Designing a minibinder against a bacterial Ig-like domain-containing protein

The target is a bacterial Ig-like domain-containing protein, with this sequence: MVISIKRGDKFPVTFTVNHDLASATTRLIVRHLTRDGVFAQLAHTVTDAATGQVRYNLDGTWAIGKHYIELEITQAGEIRTAPSVDQFVIRIVEDLDTH

The starting minibinder is: QRVYLRFVASARDAARDLKGRTRTITAFLGDDDSYRITLTVRYDAAKDVVTLTESIENLVPDEGPLNVSETFEFSLDAPFEVELEDD

A model of the two together, with the target as the first chain:
Amino acid sequence: MVISIKRGDKFPVTFTVNHDLASATTRLIVRHLTRDGVFAQLAHTVTDAATGQVRYNLDGTWAIGKHYIELEITQAGEIRTAPSVDQFVIRIVEDLDTH
Amino acid sequence: QRVYLRFVASARDAARDLKGRTRTITAFLGDDDSYRITLTVRYDAAKDVVTLTESIENLVPDEGPLNVSETFEFSLDAPFEVELEDD
């Protein structure tokens, strides 16, 4: 499932997993699908660890195209990725008559 | 199968059309429709925003995958377009 967002728009995003994030280290990872090799770690805040809630901001600087978003959770020596099936995809589109 | 869902041109127009209601689209993926994907659009009067939530839920009670959701908040002056694309 793909959510399309016009380039330049800024807004907060809440990411929730069904897992207690207490004592976890979290990395929010974005990878641009068509632009080679760019992994980025997004700044984020764990807003409610007990309910698995994390917040980040879409800051209007993302390149055109599809981006995969994943939360990497390191806890008790284990690393897990959410979502573990499928992927969240954000597509950045031009503000004008492209497509 | 492609499914297009397109609301109005702005979150303000969506909030007007959604007043008192929530609109939800559900799709199923995986072998034997084992995963439910939900897209929900609603007006949050407390924050005065339109929210869009995408959720992935494991419907088979095998504890492997995490259930996740992602919620976007749109101020009423923001452009608002939502597209459900299925390969």
């Amino acid at each position: 499932m793909v959510i399309s967002i016009k380039r330049g728009d800024k807004f907060p995003v809440t990411f929730t997993v069904n897992h207690d994030l207490a004592s976890a280290t979290t990395r929010l990872i974005v990878r641009h699908l068509t632009r080679d090799g760019v992994f980025a770690q997004l700044a984020h805040t764990v807003t409610d660890a007990a309910t698995g809630q994390v917040r980040y901001n879409l800051d209007g600087t993302w390149a055109i195209g599809k981006h995969y978003i994943e939360l990497e959770i390191t806890q008790a020596g284990e690393i897990r990725t959410a979502p573990s099936v499928d992927q969240f995809v954000i597509r950045i589109v031009e503000d004008l008559d492209t497509h | 199968q492609r499914v297009y869902l397109r609301f109005v041109a702005s979150a303000r127009d969506a909030a007007r059309d959604l007043k008192g209601r929530t609109r939800t689209i559900t799709a199923f993926l995986g072998d034997d429709d084992s995963y439910r994907i939900t897209l929900t659009v609603r007006y949050d009067a407390a924050k005065d925003v339109v929210t869009l939530t995408e959720s992935i839920e494991n419907l088979v009670p095998d504890e492997g995958p995490l259930n996740v959701s992602e919620t976007f908040e749109f101020s009423l002056d923001a452009p608002f377009e939502v597209e459900l694309e299925d390969d």

Every structure and binding outcome here is a model's prediction, and none comes from an experiment.

We begin by changing the binder's threonine 71 to alanine and phenylalanine 74 to tyrosine, and the result is a large predicted loss. Both sit on strand 5, where Thr71 pairs its backbone with the target's Thr14 and Phe74 rests against the target's Phe11. Alanine favors strands less than threonine, and tyrosine adds a hydroxyl to a hydrophobic contact. Either could hurt, but there is no reliable pose to inspect. The starting design remains the incumbent, our best so far.

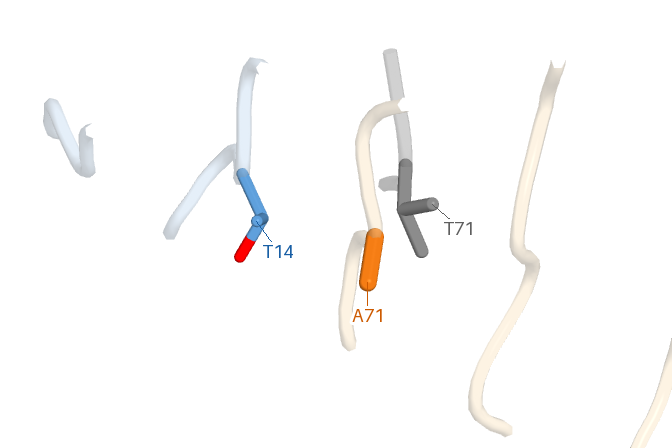
Threonine 71 to alanine near target Thr14, overlaid on the earlier pose, with the old side chain gray, the new one orange and target residues blue. Here and below, any dashes link polar atoms that lie close in one sampled model; a bond that most other predictions lack is treated as absent in the text.

Next come phenylalanine 72 to arginine and glutamate 73 to alanine. Computed binding goes down sharply, and the complex cannot be placed with confidence. In the incumbent, Phe72 nestles among the target's Ile3, Ile5, Val13 and Ile90, while Glu73 only grazes the target. A charge in that greasy patch is the likelier culprit. We keep neither mutation.

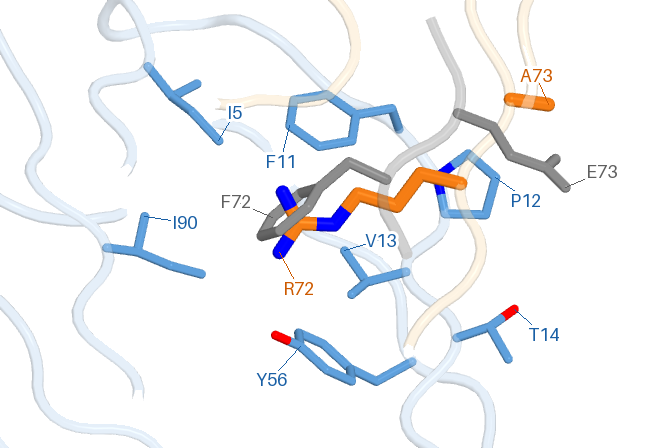
Phenylalanine 72 to arginine and glutamate 73 to alanine, overlaid on the earlier pose, with target Ile5, Phe11, Pro12, Val13 and Ile90.

Now pair phenylalanine 72 to arginine with leucine 84 to valine. Predicted affinity is far lower, again without a trustworthy pose, so the incumbent stays. Shortening Leu84, on strand 6, may weaken its contact with the target's Met1, but the mutation shared by these two designs strengthens our suspicion of Arg72.

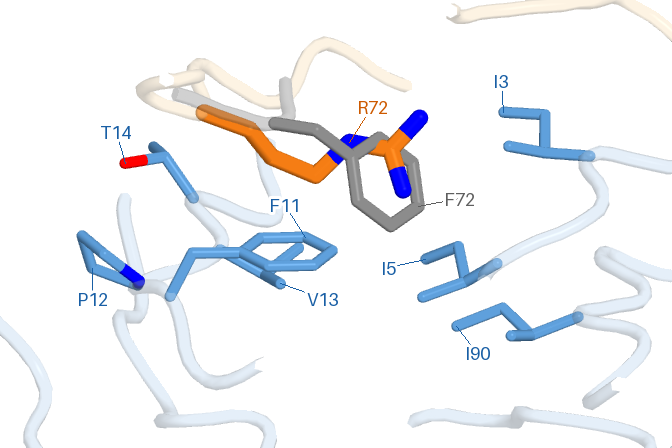
Phenylalanine 72 to arginine, overlaid on the earlier pose, with target Ile3, Ile5, Val13 and Ile90.

Asparagine 67 to aspartate with serine 69 to glycine gives a large predicted loss and is discarded. Asn67, in the loop entering strand 5, makes backbone hydrogen bonds to the target's Asn18, and Ser69 continues the pairing with the target's Thr16. Flexible glycine could loosen this stretch, though with no dependable pose that is conjecture.

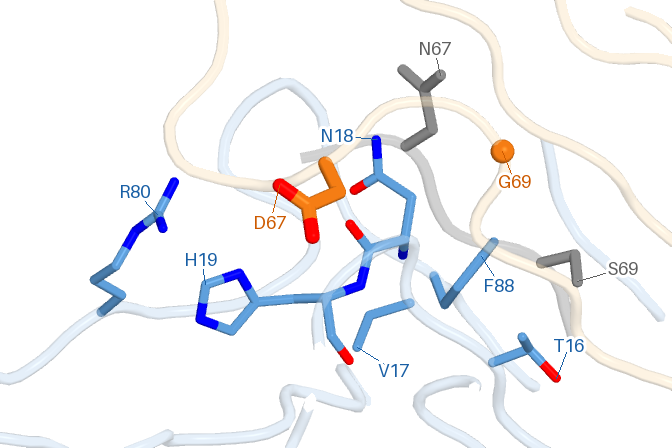
Asparagine 67 to aspartate and serine 69 to glycine, overlaid on the earlier pose, with target Thr16, Val17 and Asn18.

With proline 65 to alanine and phenylalanine 72 to tyrosine, computed binding goes up, and we have a new incumbent. Tyr72 keeps the old ring's hydrophobic partners and adds the target's Phe11. In the loop, Ala65 largely gives up proline's contacts with the target's Ser84 and Val85. Elsewhere, the binder's Tyr35 gains a hydrogen bond to the target's Asp86. We cannot divide the credit between the mutations.

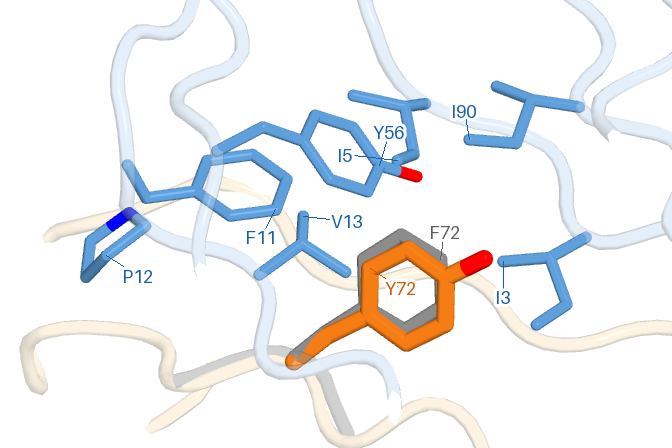
Phenylalanine 72 to tyrosine, with target Ile3, Ile5, Phe11, Val13 and Ile90.

The next design takes tyrosine 35 to arginine and proline 79 to glutamate, for a large predicted gain. On strand 3, Arg35 still lies against the target's Val85 and Asp86, but the hydrogen bond to Asp86 becomes a salt bridge. On strand 6, Glu79 turns simple contact with the target's Lys6 into another. The binder's Glu73 also pairs its backbone with the target's Pro12, although Glu83 loses its bridge to the target's Arg91. Matching charges plausibly explains the gain, and we carry both mutations forward.

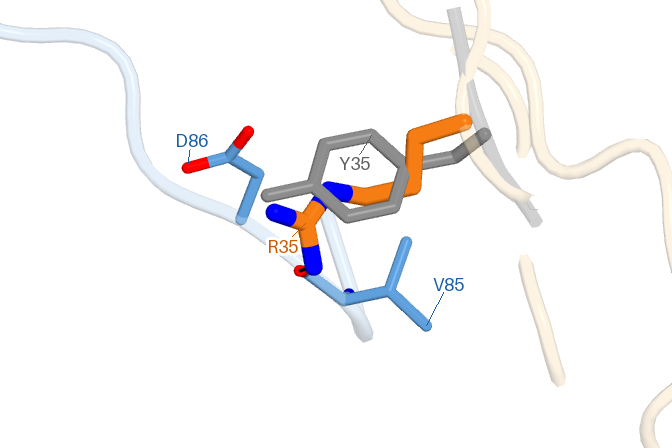
Tyrosine 35 to arginine, with target Val85 and Asp86.

Then we try glutamate 79 to leucine and valine 82 to leucine. Predicted affinity is much lower. Leu79 trades the salt bridge with the target's Lys6 for contact with its Leu96. Further along strand 6, Leu82 holds on to the target's Ile3 but loses Met1. Both changes may contribute, and the incumbent stands.

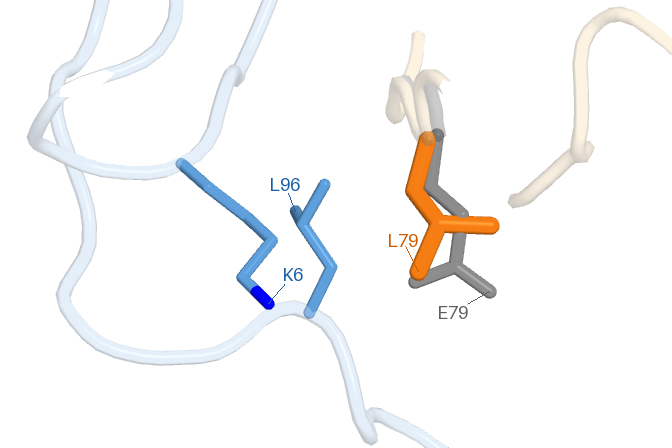
Glutamate 79 to leucine, with target Lys6 and Leu96.

Asparagine 67 to aspartate together with alanine 78 to threonine brings a predicted gain, and this becomes the incumbent. Asp67 preserves the backbone bonds to the target's Asn18 and adds a side-chain hydrogen bond and closer packing there. Loop residue 78 only brushes the target's Asp9, before and after. So aspartate is tolerated at 67, which points to Gly69 as the probable trouble in the earlier pairing.

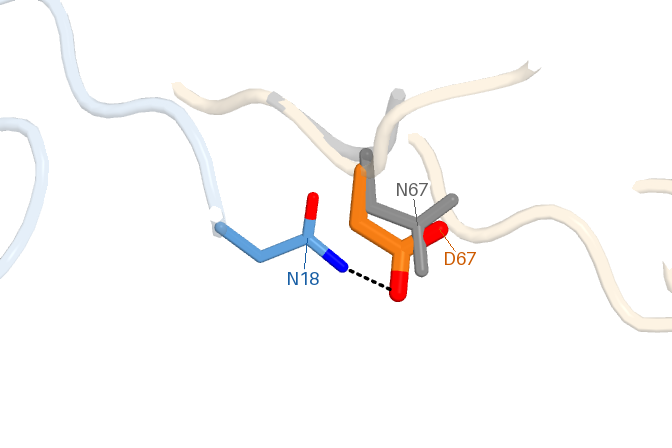
Asparagine 67 to aspartate, with target Asn18.

What about leucine 66 to phenylalanine and glutamate 83 to aspartate? Computed binding is essentially unchanged, so we keep the incumbent. In the loop, Phe66 retains leucine's contacts and also reaches the target's Ile73, Thr81 and Ser84. Asp83 preserves the backbone pairing with the target's Val2. But the binder's Glu81 loses a hydrogen bond to the target's Ser4, and Glu79 packs less against Lys6, perhaps offsetting the additions.

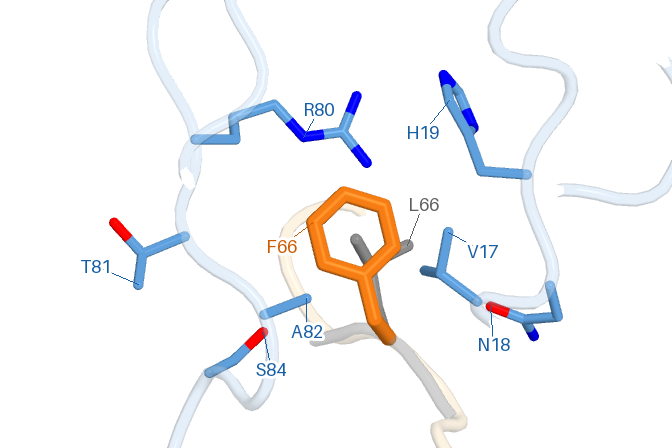
Leucine 66 to phenylalanine, with target Val17, His19, Arg80, Thr81, Ala82 and Ser84.

For phenylalanine 74 to glycine with glutamate 83 to lysine, we see a large predicted loss. The binder shifts to another pose, and neither new residue keeps steady contact. Glycine removes the ring that covered the target's Ile5 and Phe11, while position 83 reverses its charge and no longer pairs with the target's Val2. Either could unseat the binder, and both are dropped.

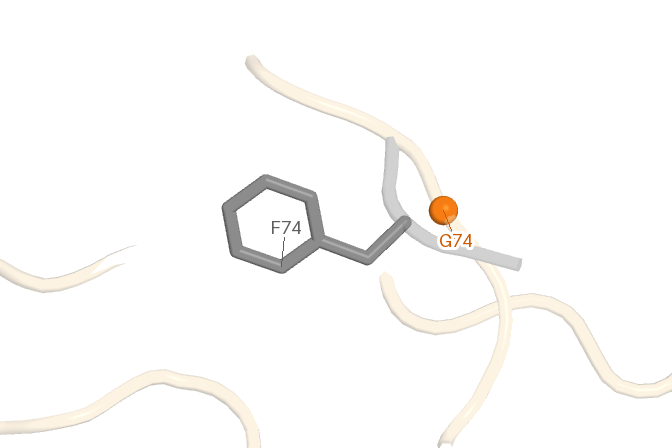
Phenylalanine 74 to glycine, with the old binder overlaid on the new pose and no target residue near enough to draw.

Changing glutamate 73 to tyrosine and glutamate 79 to proline sends computed binding down. Tyr73 keeps the backbone pairing with the target's Pro12 but forfeits a salt bridge to its Arg55. Pro79 touches the target's Lys6 and Leu96, yet lacks glutamate's bridge to Lys6 and hydrogen bond to Thr98. Packing seems a poor substitute for these polar links, and the incumbent holds.

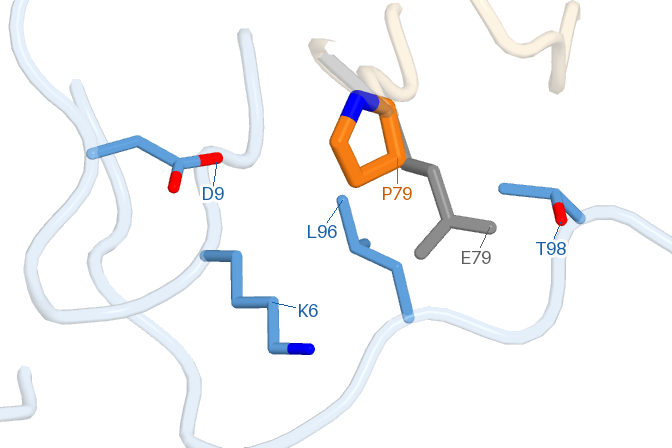
Glutamate 79 to proline, with target Lys6, Leu96 and Thr98.

Arginine 35 to phenylalanine and glutamate 54 to methionine leave predicted affinity about level. Phe35 keeps the target's Val85 but loses the Asp86 salt bridge. On strand 4, Met54 touches the target's Met1 and Phe88, just as glutamate did. A nonpolar side chain may suit those neighbors enough to compensate, or the bridge may matter less than it appears. We stay with the incumbent.

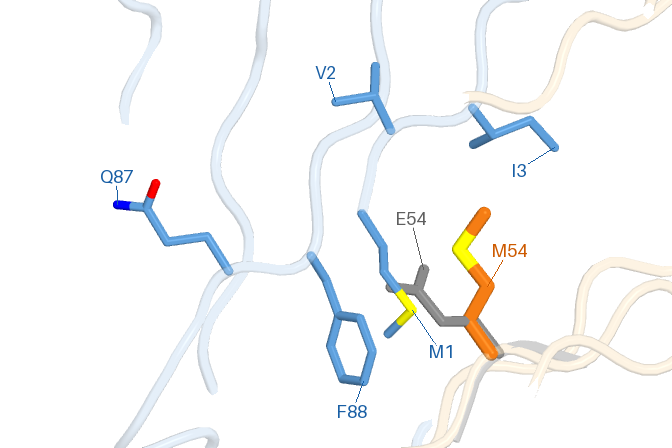
Glutamate 54 to methionine, with target Met1, Val2, Ile3 and Phe88.

Now take glutamate 54 to phenylalanine and tyrosine 72 to phenylalanine. There is no clear predicted change, and neither is adopted. Phe54 extends its reach to the target's Val2 and Ile3, while the binder's Leu39 and Val82 lose the target's Met1. Phe72 has the same partners as Tyr72, suggesting that the ring matters more than the hydroxyl.

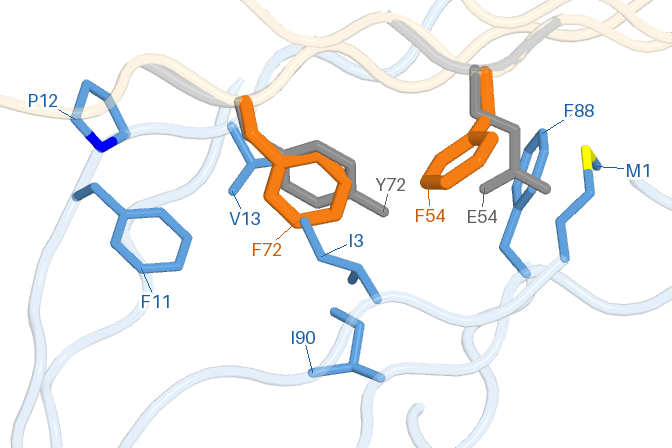
Tyrosine 72 to phenylalanine and glutamate 54 to phenylalanine, with target Met1, Ile3, Phe11, Val13, Phe88 and Ile90.

Alanine 9 to leucine with arginine 35 to lysine yields a predicted loss and is set aside. The pose changes, and Lys35, despite its charge, has no lasting hold on the target's Val85 or Asp86. Position 9, on strand 1, hardly meets the target in either form. Since a design with Phe35 held level, the missing salt bridge is an incomplete explanation, and the bulkier Leu9 may disturb the binder's fold.

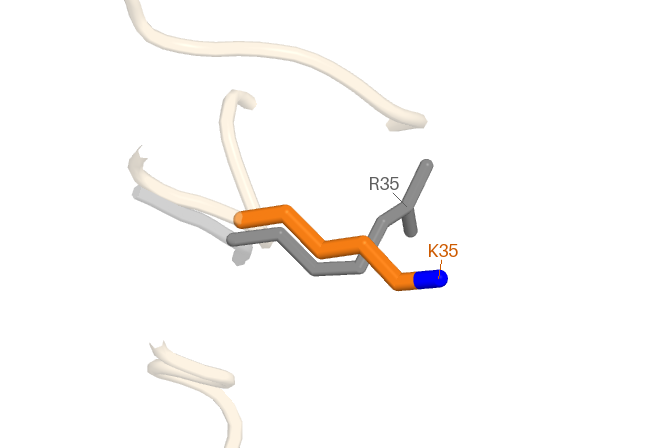
Arginine 35 to lysine, with the old binder overlaid on the new pose and no target residue near enough to draw.

With valine 8 to isoleucine and glutamate 73 to alanine, predicted affinity is lower, and the incumbent remains. On strand 1, Ile8 loses valine's contact with the target's Thr98. Ala73 still pairs with the target's Pro12 but cannot bridge to Arg55. As with Tyr73, the loss of that bridge is a plausible cause, though neither design isolates it.

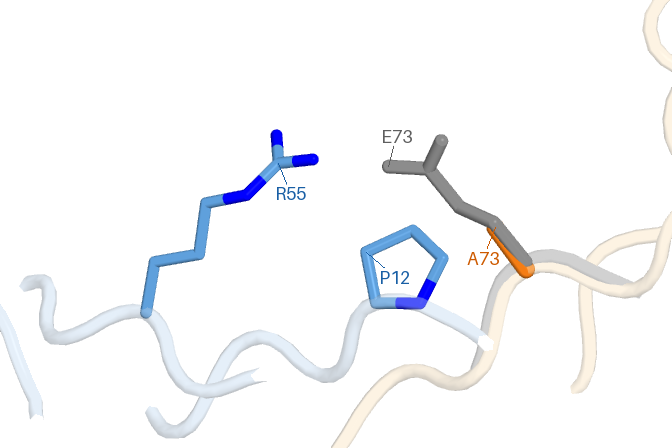
Glutamate 73 to alanine, with target Pro12 and Arg55.

We turn to isoleucine 56 to tyrosine and glutamate 70 to glutamine. Computed binding goes up, and both are kept. The binder's Tyr56, on strand 4, retains contact with the target's Asp86 and Phe88 and adds a hydrogen bond to the backbone of its Met1. On strand 5, Gln70 keeps the hydrogen bond to the target's own Tyr56 and now packs against it too. A neutral amide probably sits more comfortably than a charge among the target's Val13, Phe15 and Phe88.

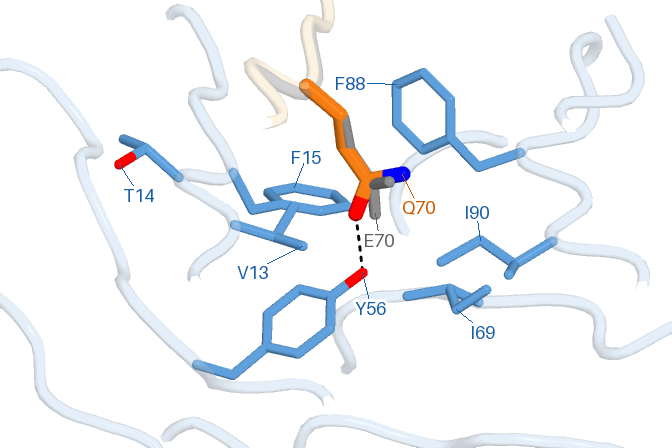
Glutamate 70 to glutamine, with target Val13, Phe15, Tyr56 and Phe88.

That design is the best overall, with a confidently modelled interface and a large predicted gain over the start. It carries Arg35, Tyr56, Ala65, Asp67, Gln70, Tyr72, Thr78 and Glu79, and its sequence is: QRVYLRFVASARDAARDLKGRTRTITAFLGDDDSRRITLTVRYDAAKDVVTLTESYENLVPDEGALDVSQTYEFSLDTEFEVELEDD

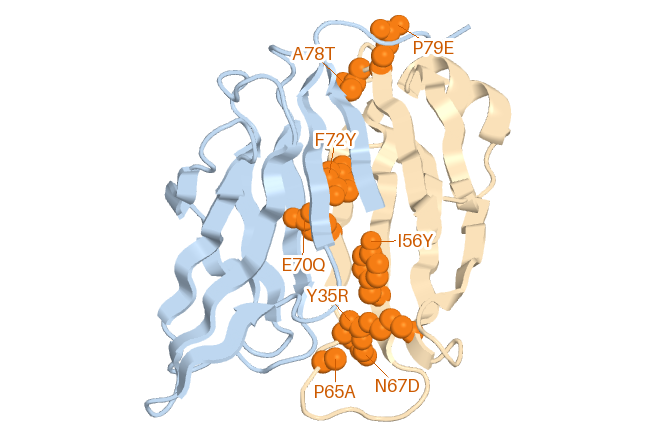
The whole final complex, with the target pale blue, the binder pale orange and side chains that differ from the start as orange spheres.

So what does this target want? The predictions favor backbone pairing from binder residues 67, 69, 71 and 73 along the target's Pro12 to Asn18, and from 81 and 83 to its Ser4 and Val2. They favor an aromatic ring at binder position 72 and phenylalanine at 74, over the target's hydrophobic patch around Ile3, Ile5 and Phe11. Around that core, the preferred designs place glutamates at 73 and 79 opposite the target's Arg55 and Lys6, and arginine at 35 opposite its Asp86. They also supply hydrogen bonds from the binder's Tyr56, Asp67 and Gln70.

Extra bulk at binder positions 54 or 66 brings no evident predicted benefit. The things to avoid appear to be a charge at 72, glycine in strand 5, and removal of the glutamates at 73 or 79. Because the mutations all come in pairs, each of these preferences remains an inference.